Side-chain requirements of a nanobody interface with a bacterial YybH family protein

The target was a bacterial YybH family protein with the sequence: MPANEPEQLHRLFEQAFNAGDLEALMELYEPDAALIPQPGVTVEGSDGIREALRWFLDRRGQISLDTTLSLRVGDLAYLSNRWTLTGGTMPDGSPAALGATTAEVARRQDDGSWLYVIDNAWGDQATA

The starting binder was a nanobody (VHH) of 112 residues with the sequence: EVQLVESGGGLVQAGGSLRLSCVASGITSLSYSMAWYRQPPGNERDWVATIAGGQTYYADSVKGRFTVSRDNAKNTLYLQMNSLEPEDTATYYCWDFVRQIWGQGTLVTVSS

Here is the predicted structure of the unmutated complex.
């Protein structure tokens, strides 16, 4: 299902992530979008985003996204959610228990649907 | 600059207790997920405990003996270690999962 409002991206992301559906996740991003999968690291484009999302899916956890902000100006939206990832495993075998508040930009497409252009998964985490 | 500084380590007899602290500076709040790891002499760093939001998790080797907690007002992570055994001897590090930074470590030596 496409996102008909910008904040629906959060629910679609949660559903696709918890289903382990990487292709559905990739459909939520513009081909040239940017993702910050950890503080201080930016990946751009479909290959980089796919690799980063695969890492998160490999934790085998469950994610919860709670929208905290949806501000639309024309064809752009600034979004934020509080996410948590729990129930999975970090590569060293410890429990995966991660979370942050995001800072995201979405853009309305010609068909009226919304896609991520910028997804900063760590928007409330200053690195320096 | 964000820094994590551990303290509270030292020499203790088997069966004893210690409380470790990890103070974060350069930030307004601790990250959602904070952890304790330990590195026994000559070995790799092992996970000990994680606190994430209101939930705590423990390695099997310390469950029931160690308690992780946090005081967000003081930007401080704690590890209460009870019933210490010689195999608990290690340098203990706090870890910030979000910022991906380690503390400097505090040595705990448990003598028999």
């Amino acid at each position: 299902m496409p996102a008909n409002e910008p904040e629906q991206l959060h629910r679609l992301f949660e559903q696709a992530f918890n289903a382990g559906d990487l292709e559905a996740l990739m459909e939520l991003y513009e081909p040239d979008a940017a993702l910050i999968p950890q503080p201080g690291v930016t990946v751009e484009g479909s290959d980089g985003i796919r690799e980063a999302l695969r890492w998160f899916l490999d934790r085998r956890g469950q994610i919860s996204l709670d929208t905290t902000l949806s501000l639309r100006v024309g064809d752009l939206a600034y979004l934020s959610n509080r996410w948590t990832l729990t129930g999975g495993t970090m590569p060293d075998g410890s429990p995966a228990a991660l979370g942050a508040t995001t800072a995201e930009v979405a853009r309305r497409q010609d068909d009226g649907s919304w896609l991520y252009v910028i997804d900063n998964a760590w928007g409330d985490q200053a690195t320096a | 600059e964000v820094q994590l500084v551990e303290s509270g380590g030292g020499l203790v007899q088997a069966g004893g207790s210690l409380r470790l602290s990890c103070v974060a500076s350069g930030i307004t709040s601790l990250s959602y997920s904070m952890a304790w790891y330990r590195q026994p002499p000559g070995n790799e760093r092992d996970w000990v405990a994680t606190i994430a939001g209101g939930q705590t998790y423990y390695a099997d080797s310390v469950k029931g003996r160690f308690t992780v907690s946090r005081d967000n007002a003081k930007n401080t992570l704690y590890l209460q270690m009870n019933s210490l055994e010689p195999e608990d001897t290690a340098t203990y590090y706090c870890w910030d999962f979000v910022r991906q930074i380690w503390g400097q470590g505090t040595l705990v030596t448990v003598s028999s």

The site combined target strand residues, namely T84, M90 and much of the stretch from S94 to A100, with the loop residues Q38, P39, D92, W122 and D124 to A128. Both chains were numbered sequentially, without an antibody numbering scheme. All structures were computed, and the effect of each swap was inferred from the predicted interface rather than measured.

In the starting model, binder Y32 in CDR1 lay against target L98 and G99, while binder S31 and S33 formed hydrogen bonds to target Q125 and the backbone of target A97, respectively. In CDR2, A52 and Y57 both met target A97, and Y57 also covered target P95. From the framework, Y37 formed a hydrogen bond to target D92, and W47 rested on target S94 and P95. In CDR3, F97 contacted target M90 and L98, V98 sat against target P39, W122 and Q125, and R99 bonded to the backbone of target A126. Each mutant was made from the running best, initially this design, and compared with it. All swaps refer to the binder.

Y32F/A52L left the nanobody a weaker binder in the prediction. Binder Y32 had lain against target L98 and G99, and binder A52 against target A97, but the mutant could not be placed reliably on the target. One swap removed a hydroxyl from an aromatic ring, and the other replaced a methyl group with a larger, branched side chain. Because they came together, the loss could not be assigned to either.

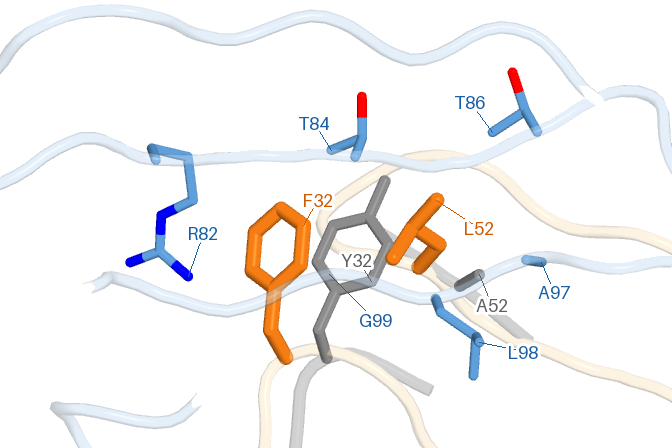
Y32F/A52L near target T84, A97, L98 and G99, with old side chains in gray, new ones in orange and target residues in blue. Each close-up shows one of several predicted models, with close polar atoms joined by dashes; the text goes by what most predictions agree on, which may be fewer bonds.

The main finding for A52T was that it greatly weakened the predicted interaction. The alanine methyl had rested on target A97, and no dependable binding geometry emerged with threonine. Threonine branches immediately beside the backbone and carries a hydroxyl that needs a partner when buried, so either feature might have disturbed a close, nonpolar contact.

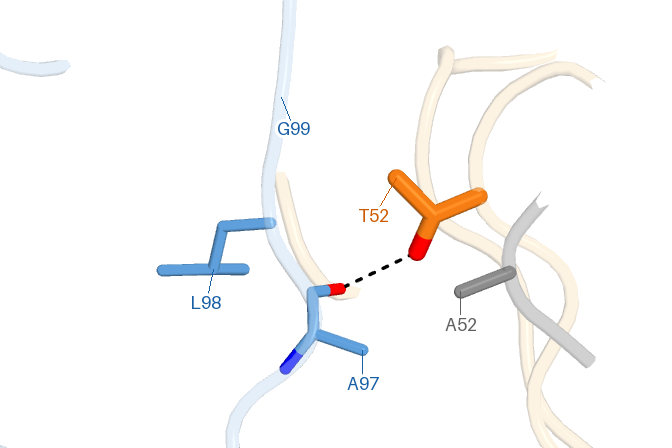
A52T beside target A97, L98 and G99.

Owing to Y32I, the modelled interaction was severely undermined. The tyrosine had covered target L98 and G99, whereas the placement of the isoleucine mutant was uncertain. Glycine leaves the backbone of a strand exposed, and a flat ring probably suited that surface better than a shorter, branched aliphatic group.

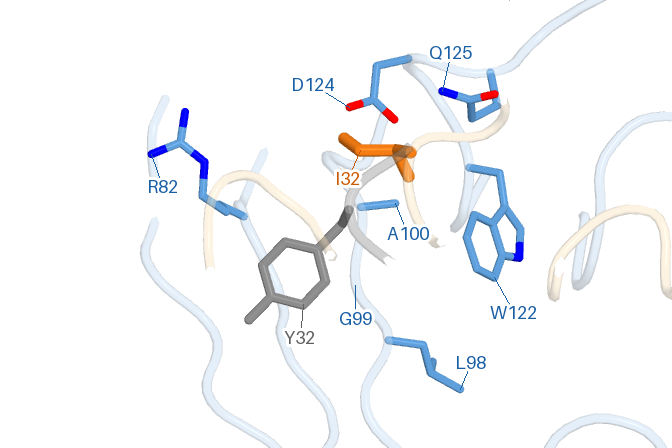
Y32I among target L98, G99, A100, W122 and Q125.

Y57E made the nanobody a weaker predicted binder. The original ring had lain over target P95 and A97, and the mutant gave no trustworthy arrangement for comparison. Aromatic rings often stack favorably on proline, and neither target side chain could compensate a charge, so glutamate was plausibly a poor match for this patch.

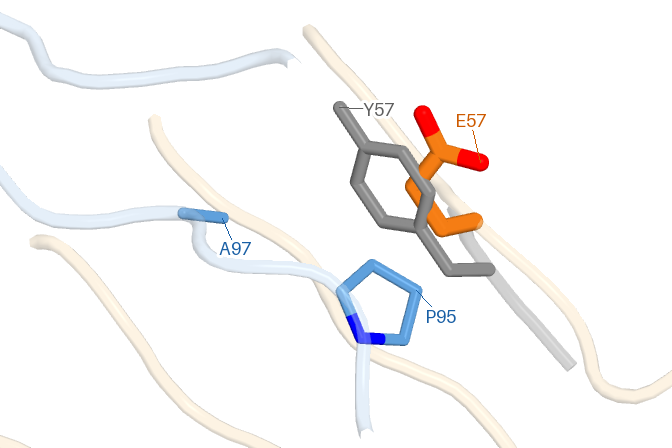
Y57E next to target P95 and A97.

The notable point about S33A was that it sharply weakened the computed interaction. Serine had formed a hydrogen bond to the backbone of target A97, and with alanine the binder had no well-defined position. The swap removed only the hydroxyl, which suggested that this bond helped to hold CDR1 against the target strand.

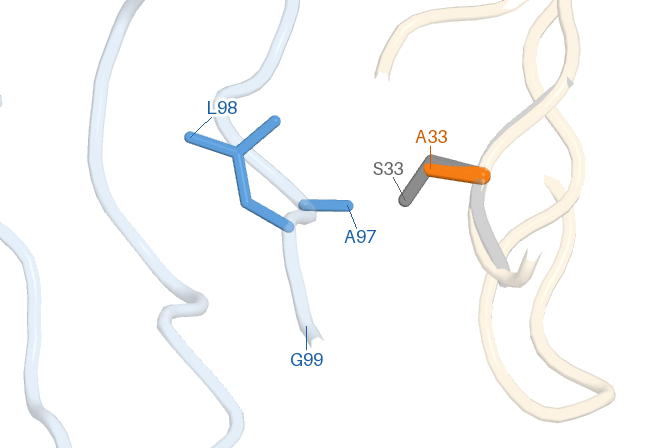
S33A laid onto the earlier design's pose, beside target A97, L98 and G99.

With S33N/V98Q, the predicted interaction was essentially undisturbed, and the starting design remained the running best. Binder N33 retained the hydrogen bond to the backbone of target A97. Binder Q98 kept the valine's contact with target W122, gave up those with target P39 and Q125, and bonded to the backbone of target G99. Elsewhere, binder T50 came to rest on target P95. Asparagine thus appeared able to take over the role of serine in this setting, although gains and losses from the two swaps may have cancelled.

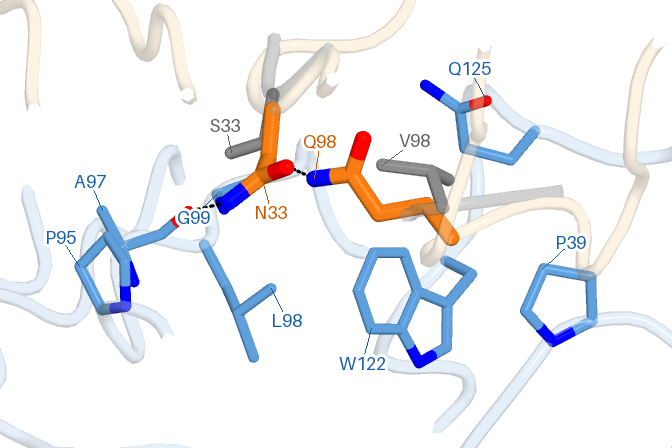
S33N/V98Q with target P39, P95, A97, G99, W122 and Q125.

A52Y left the nanobody a much weaker binder by prediction. The contact between alanine and target A97 had no reliable counterpart, since the mutant's position was unresolved. A likely explanation was that CDR2 approached the strand too closely to accommodate a phenolic ring without disturbing its neighbors.

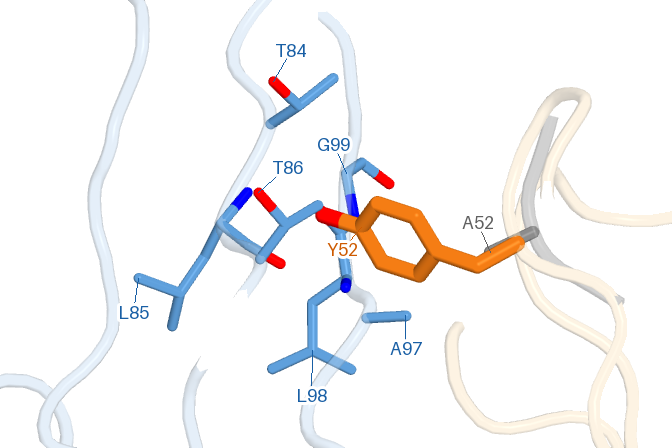
A52Y superimposed on the earlier design's pose, near target T84, L85, T86 and A97.

The result for S33V/Q100N was that it greatly weakened the modelled interaction. Binder S33 had bonded to the backbone of target A97, and binder Q100 had only grazed target Q38. The mutant's own contacts could not be established. Valine has no side-chain hydrogen-bonding group, so the outcome agreed with that of S33A, but a contribution from shortening binder residue 100 could not be excluded.

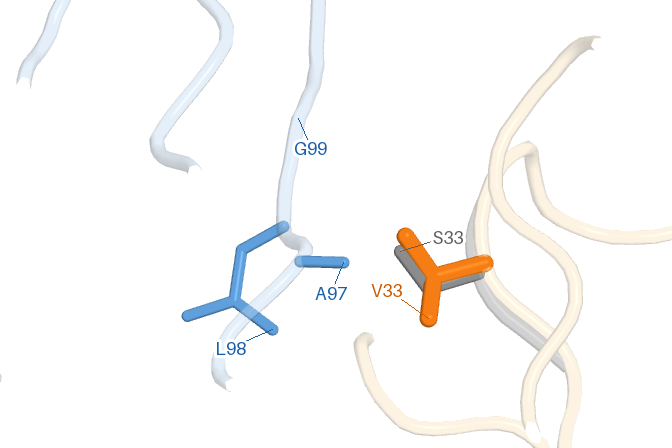
S33V laid onto the earlier design's pose, alongside target A97, L98 and G99.

Due to V98A, the predicted interaction was reinforced, and this mutant became the running best. The alanine still met target P39 and W122, although it lacked the valine's contact with target Q125, and binder Q100 now settled against target Q38. The smaller side chain may have allowed CDR3 to seat more comfortably against these loops.

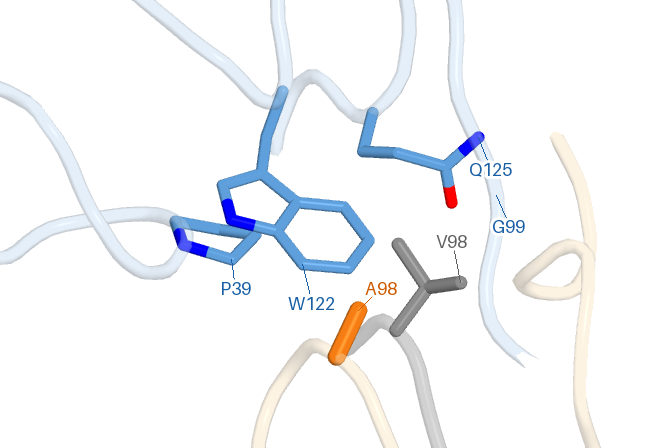
V98A among target P39, G99, W122 and Q125.

S33N/R99S, made on the V98A background, produced a far weaker predicted binder. In the running best, binder R99 had lain along target Q125 and bonded to the backbone of target Q125 and A126, but the mutant yielded no credible complex. Serine was probably too short to replace that reach. The earlier tolerance of N33 also pointed toward R99S, although asparagine had then been paired with binder Q98 and neither swap was tested alone.

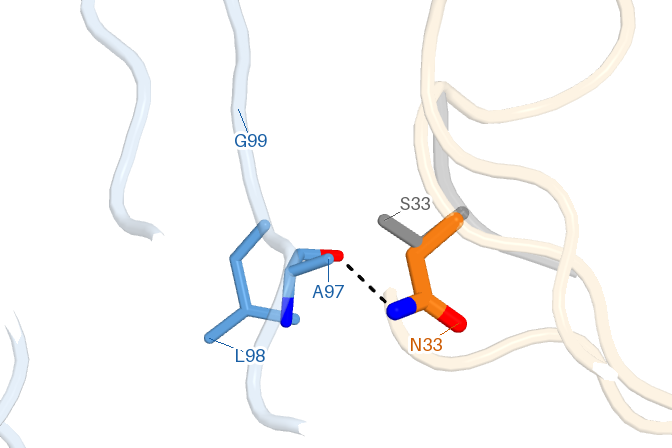
S33N beside target A97, L98 and G99.

The finding for G26D was that it left the computed interaction about the same, and the swap was not carried forward. Glycine had made only marginal contact with target A128, and aspartate found no consistent partner. At this edge of the interface, the added charge presumably remained in solvent.

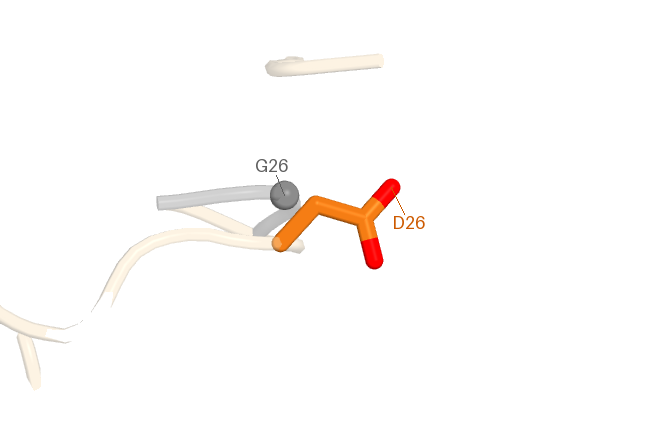
G26D with the old binder laid onto the new pose and no target residue near enough to be drawn.

After T28S, the modelled interaction was likewise undisturbed, and the running best kept its threonine. Neither residue engaged the target steadily on this background, which was consistent with the loss of a methyl group having little effect.

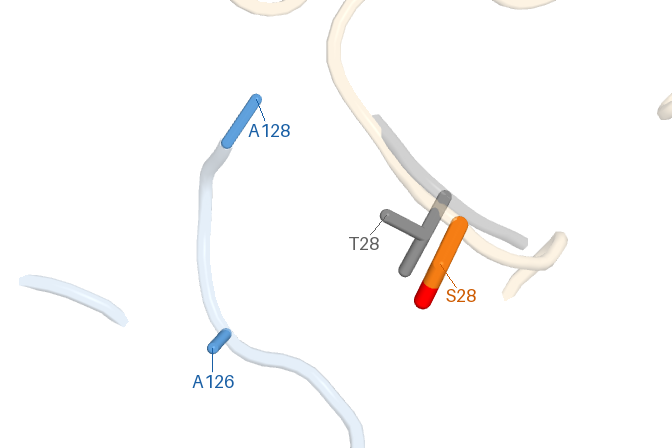
T28S with target A126 and A128.

Y32G/F97P left the nanobody a much weaker binder in the prediction. Binder Y32 had by now been covering target T84 as well as L98 and G99, and binder F97 had met target M90 and L98. The mutant could not be positioned with any certainty. Both rings flanking target L98 were removed at once, and glycine and proline could also have altered the conformations of their loops, so the individual causes were inseparable.

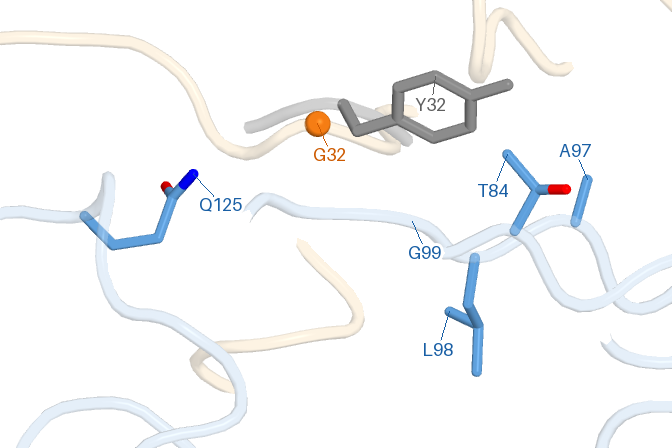
Y32G near target T84, A97, L98, G99 and Q125.

The main finding for S31G/F97Y was that it strengthened the predicted interaction, and both swaps joined V98A in the running best. Binder G31 lost the serine's hydrogen bond to target Q125 and only brushed that residue, while binder Y97 met target M90 and L98 as phenylalanine had. These contacts did not explain the gain, and neither swap could be credited alone.

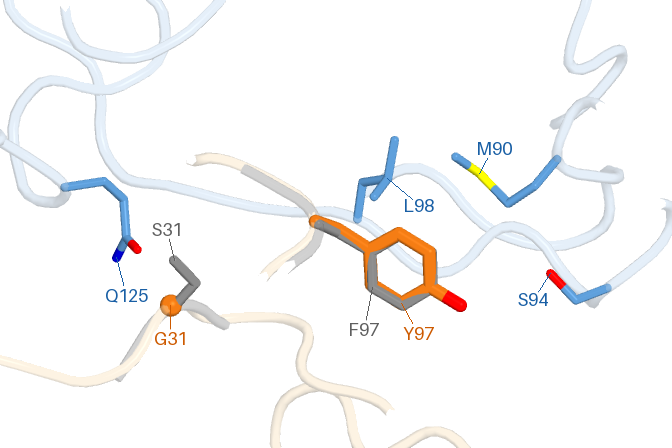
S31G/F97Y with target M90, S94, L98 and Q125.

Owing to R99W, the modelled interaction was greatly reinforced, and the mutant became the running best. Arginine had contacted target P39 and Q125 and bonded to the backbone of target A126. Tryptophan spread across target P39, Q125, A126 and T127, formed a hydrogen bond to target Q125, and bonded through its own backbone to target Q38. Its broad, rigid indole ring, which also carries a hydrogen-bond donor, seemed well suited to bridging these two loops.

The changes extended to CDR1, where binder G26 and T28 gained backbone-to-backbone hydrogen bonds with target A128 and A126, respectively, and T28 also leaned on target A128. Binder Y37 lost its packing against target D92. One interpretation was that tryptophan held the end of the target chain where CDR1 could pair with it.

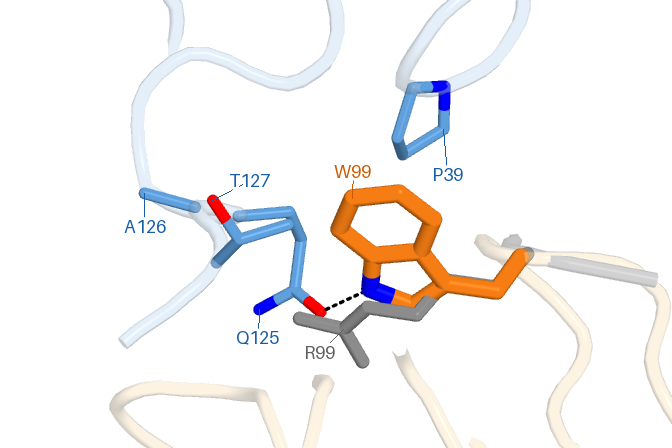
R99W among target P39, Q125, A126 and T127.

A52F made the nanobody a far weaker predicted binder. Where alanine had met only target A97, phenylalanine also reached target T84, T86 and L98, but binder Y32 lost its hold on target T84 and L98. The new ring appeared to compete with the tyrosine for the same surface, illustrating how one residue can gain contacts at the expense of the interface as a whole.

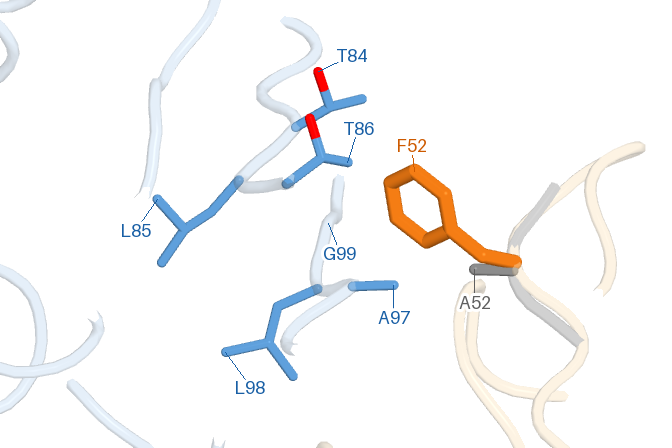
A52F near target T84, T86, A97 and L98.

The result for Y32V was that it weakened the computed interaction. Tyrosine had spanned target T84, L98 and G99, whereas valine reached only target G99. Together with the isoleucine mutant, this suggested that hydrophobic character was insufficient here without the length and flat face of a ring.

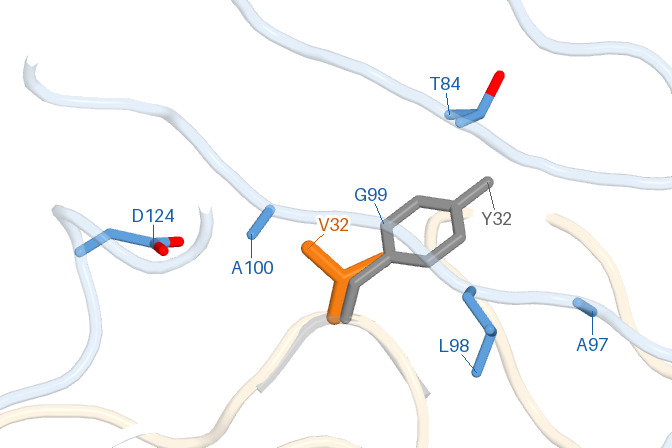
Y32V beside target T84, L98, G99 and A100.

Due to T28M/Q100N, the predicted interaction was severely undermined. Binder T28 had paired with the backbone of target A126 and rested on target A128, but methionine made no lasting contact. Binder Q100 had both bonded to and lain against target Q38, which the shorter asparagine scarcely reached. Binder G26 also lost its bond to target A128, and binder W99 lost its backbone bond to target Q38 and its packing against target Q125. A new contact between binder I27 and target A128 did not compensate. The contacts around these loops seemed to depend on one another, although the share of each swap remained unknown.

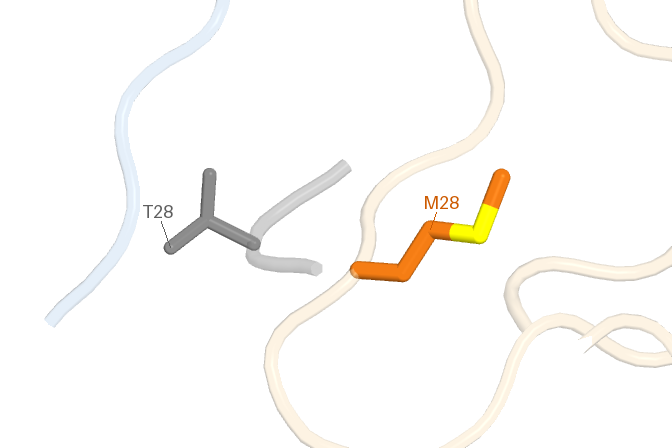
T28M with the old binder superimposed on the new pose and no target residue close enough to be shown.

The best design overall carried S31G/F97Y/V98A/R99W, had a confidently modelled interface, and was predicted to bind far better than the starting nanobody. Its sequence was: EVQLVESGGGLVQAGGSLRLSCVASGITSLGYSMAWYRQPPGNERDWVATIAGGQTYYADSVKGRFTVSRDNAKNTLYLQMNSLEPEDTATYYCWDYAWQIWGQGTLVTVSS

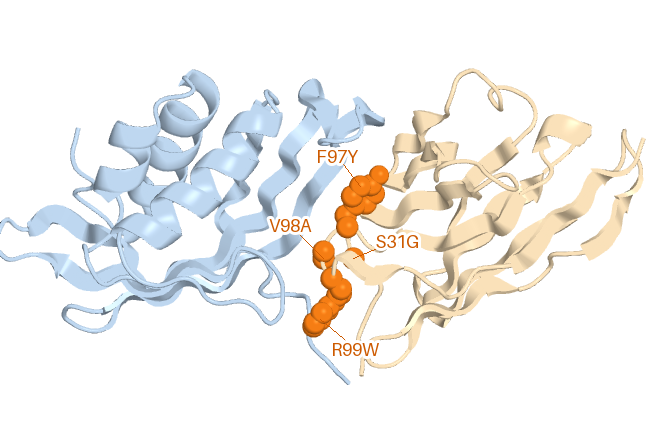
The whole final complex, with the target in pale blue, the binder in pale orange and the side chains that differ from the start as orange spheres.

Along the target strands, the predictions favored aromatic cover combined with small residues at the points of closest approach. Binder Y32 lay over target T84, L98 and G99, binder Y57 over target P95 and A97, and binder Y97, introduced together with G31, against target M90 and L98. Binder position 33 appeared to need a small polar side chain able to bond to the backbone of target A97, and alanine was preferred to every replacement tried at binder position 52. Framework Y37 and W47 contacted target D92 and the S94 and P95 pair, respectively, but were never varied.

At the target loops, the predictions favored a small alanine at binder position 98 against target P39 and W122 and, above all, tryptophan at binder position 99 between target P39 and the segment from Q125 to T127. These were accompanied by binder Q100 reaching target Q38, and by backbone pairing of binder G26 and T28 with the end of the target chain. The predictions argued against added bulk at binder position 52, branched aliphatic residues at 32, nonpolar residues at 33, glutamate at 57, and the combination of methionine at 28 with asparagine at 100.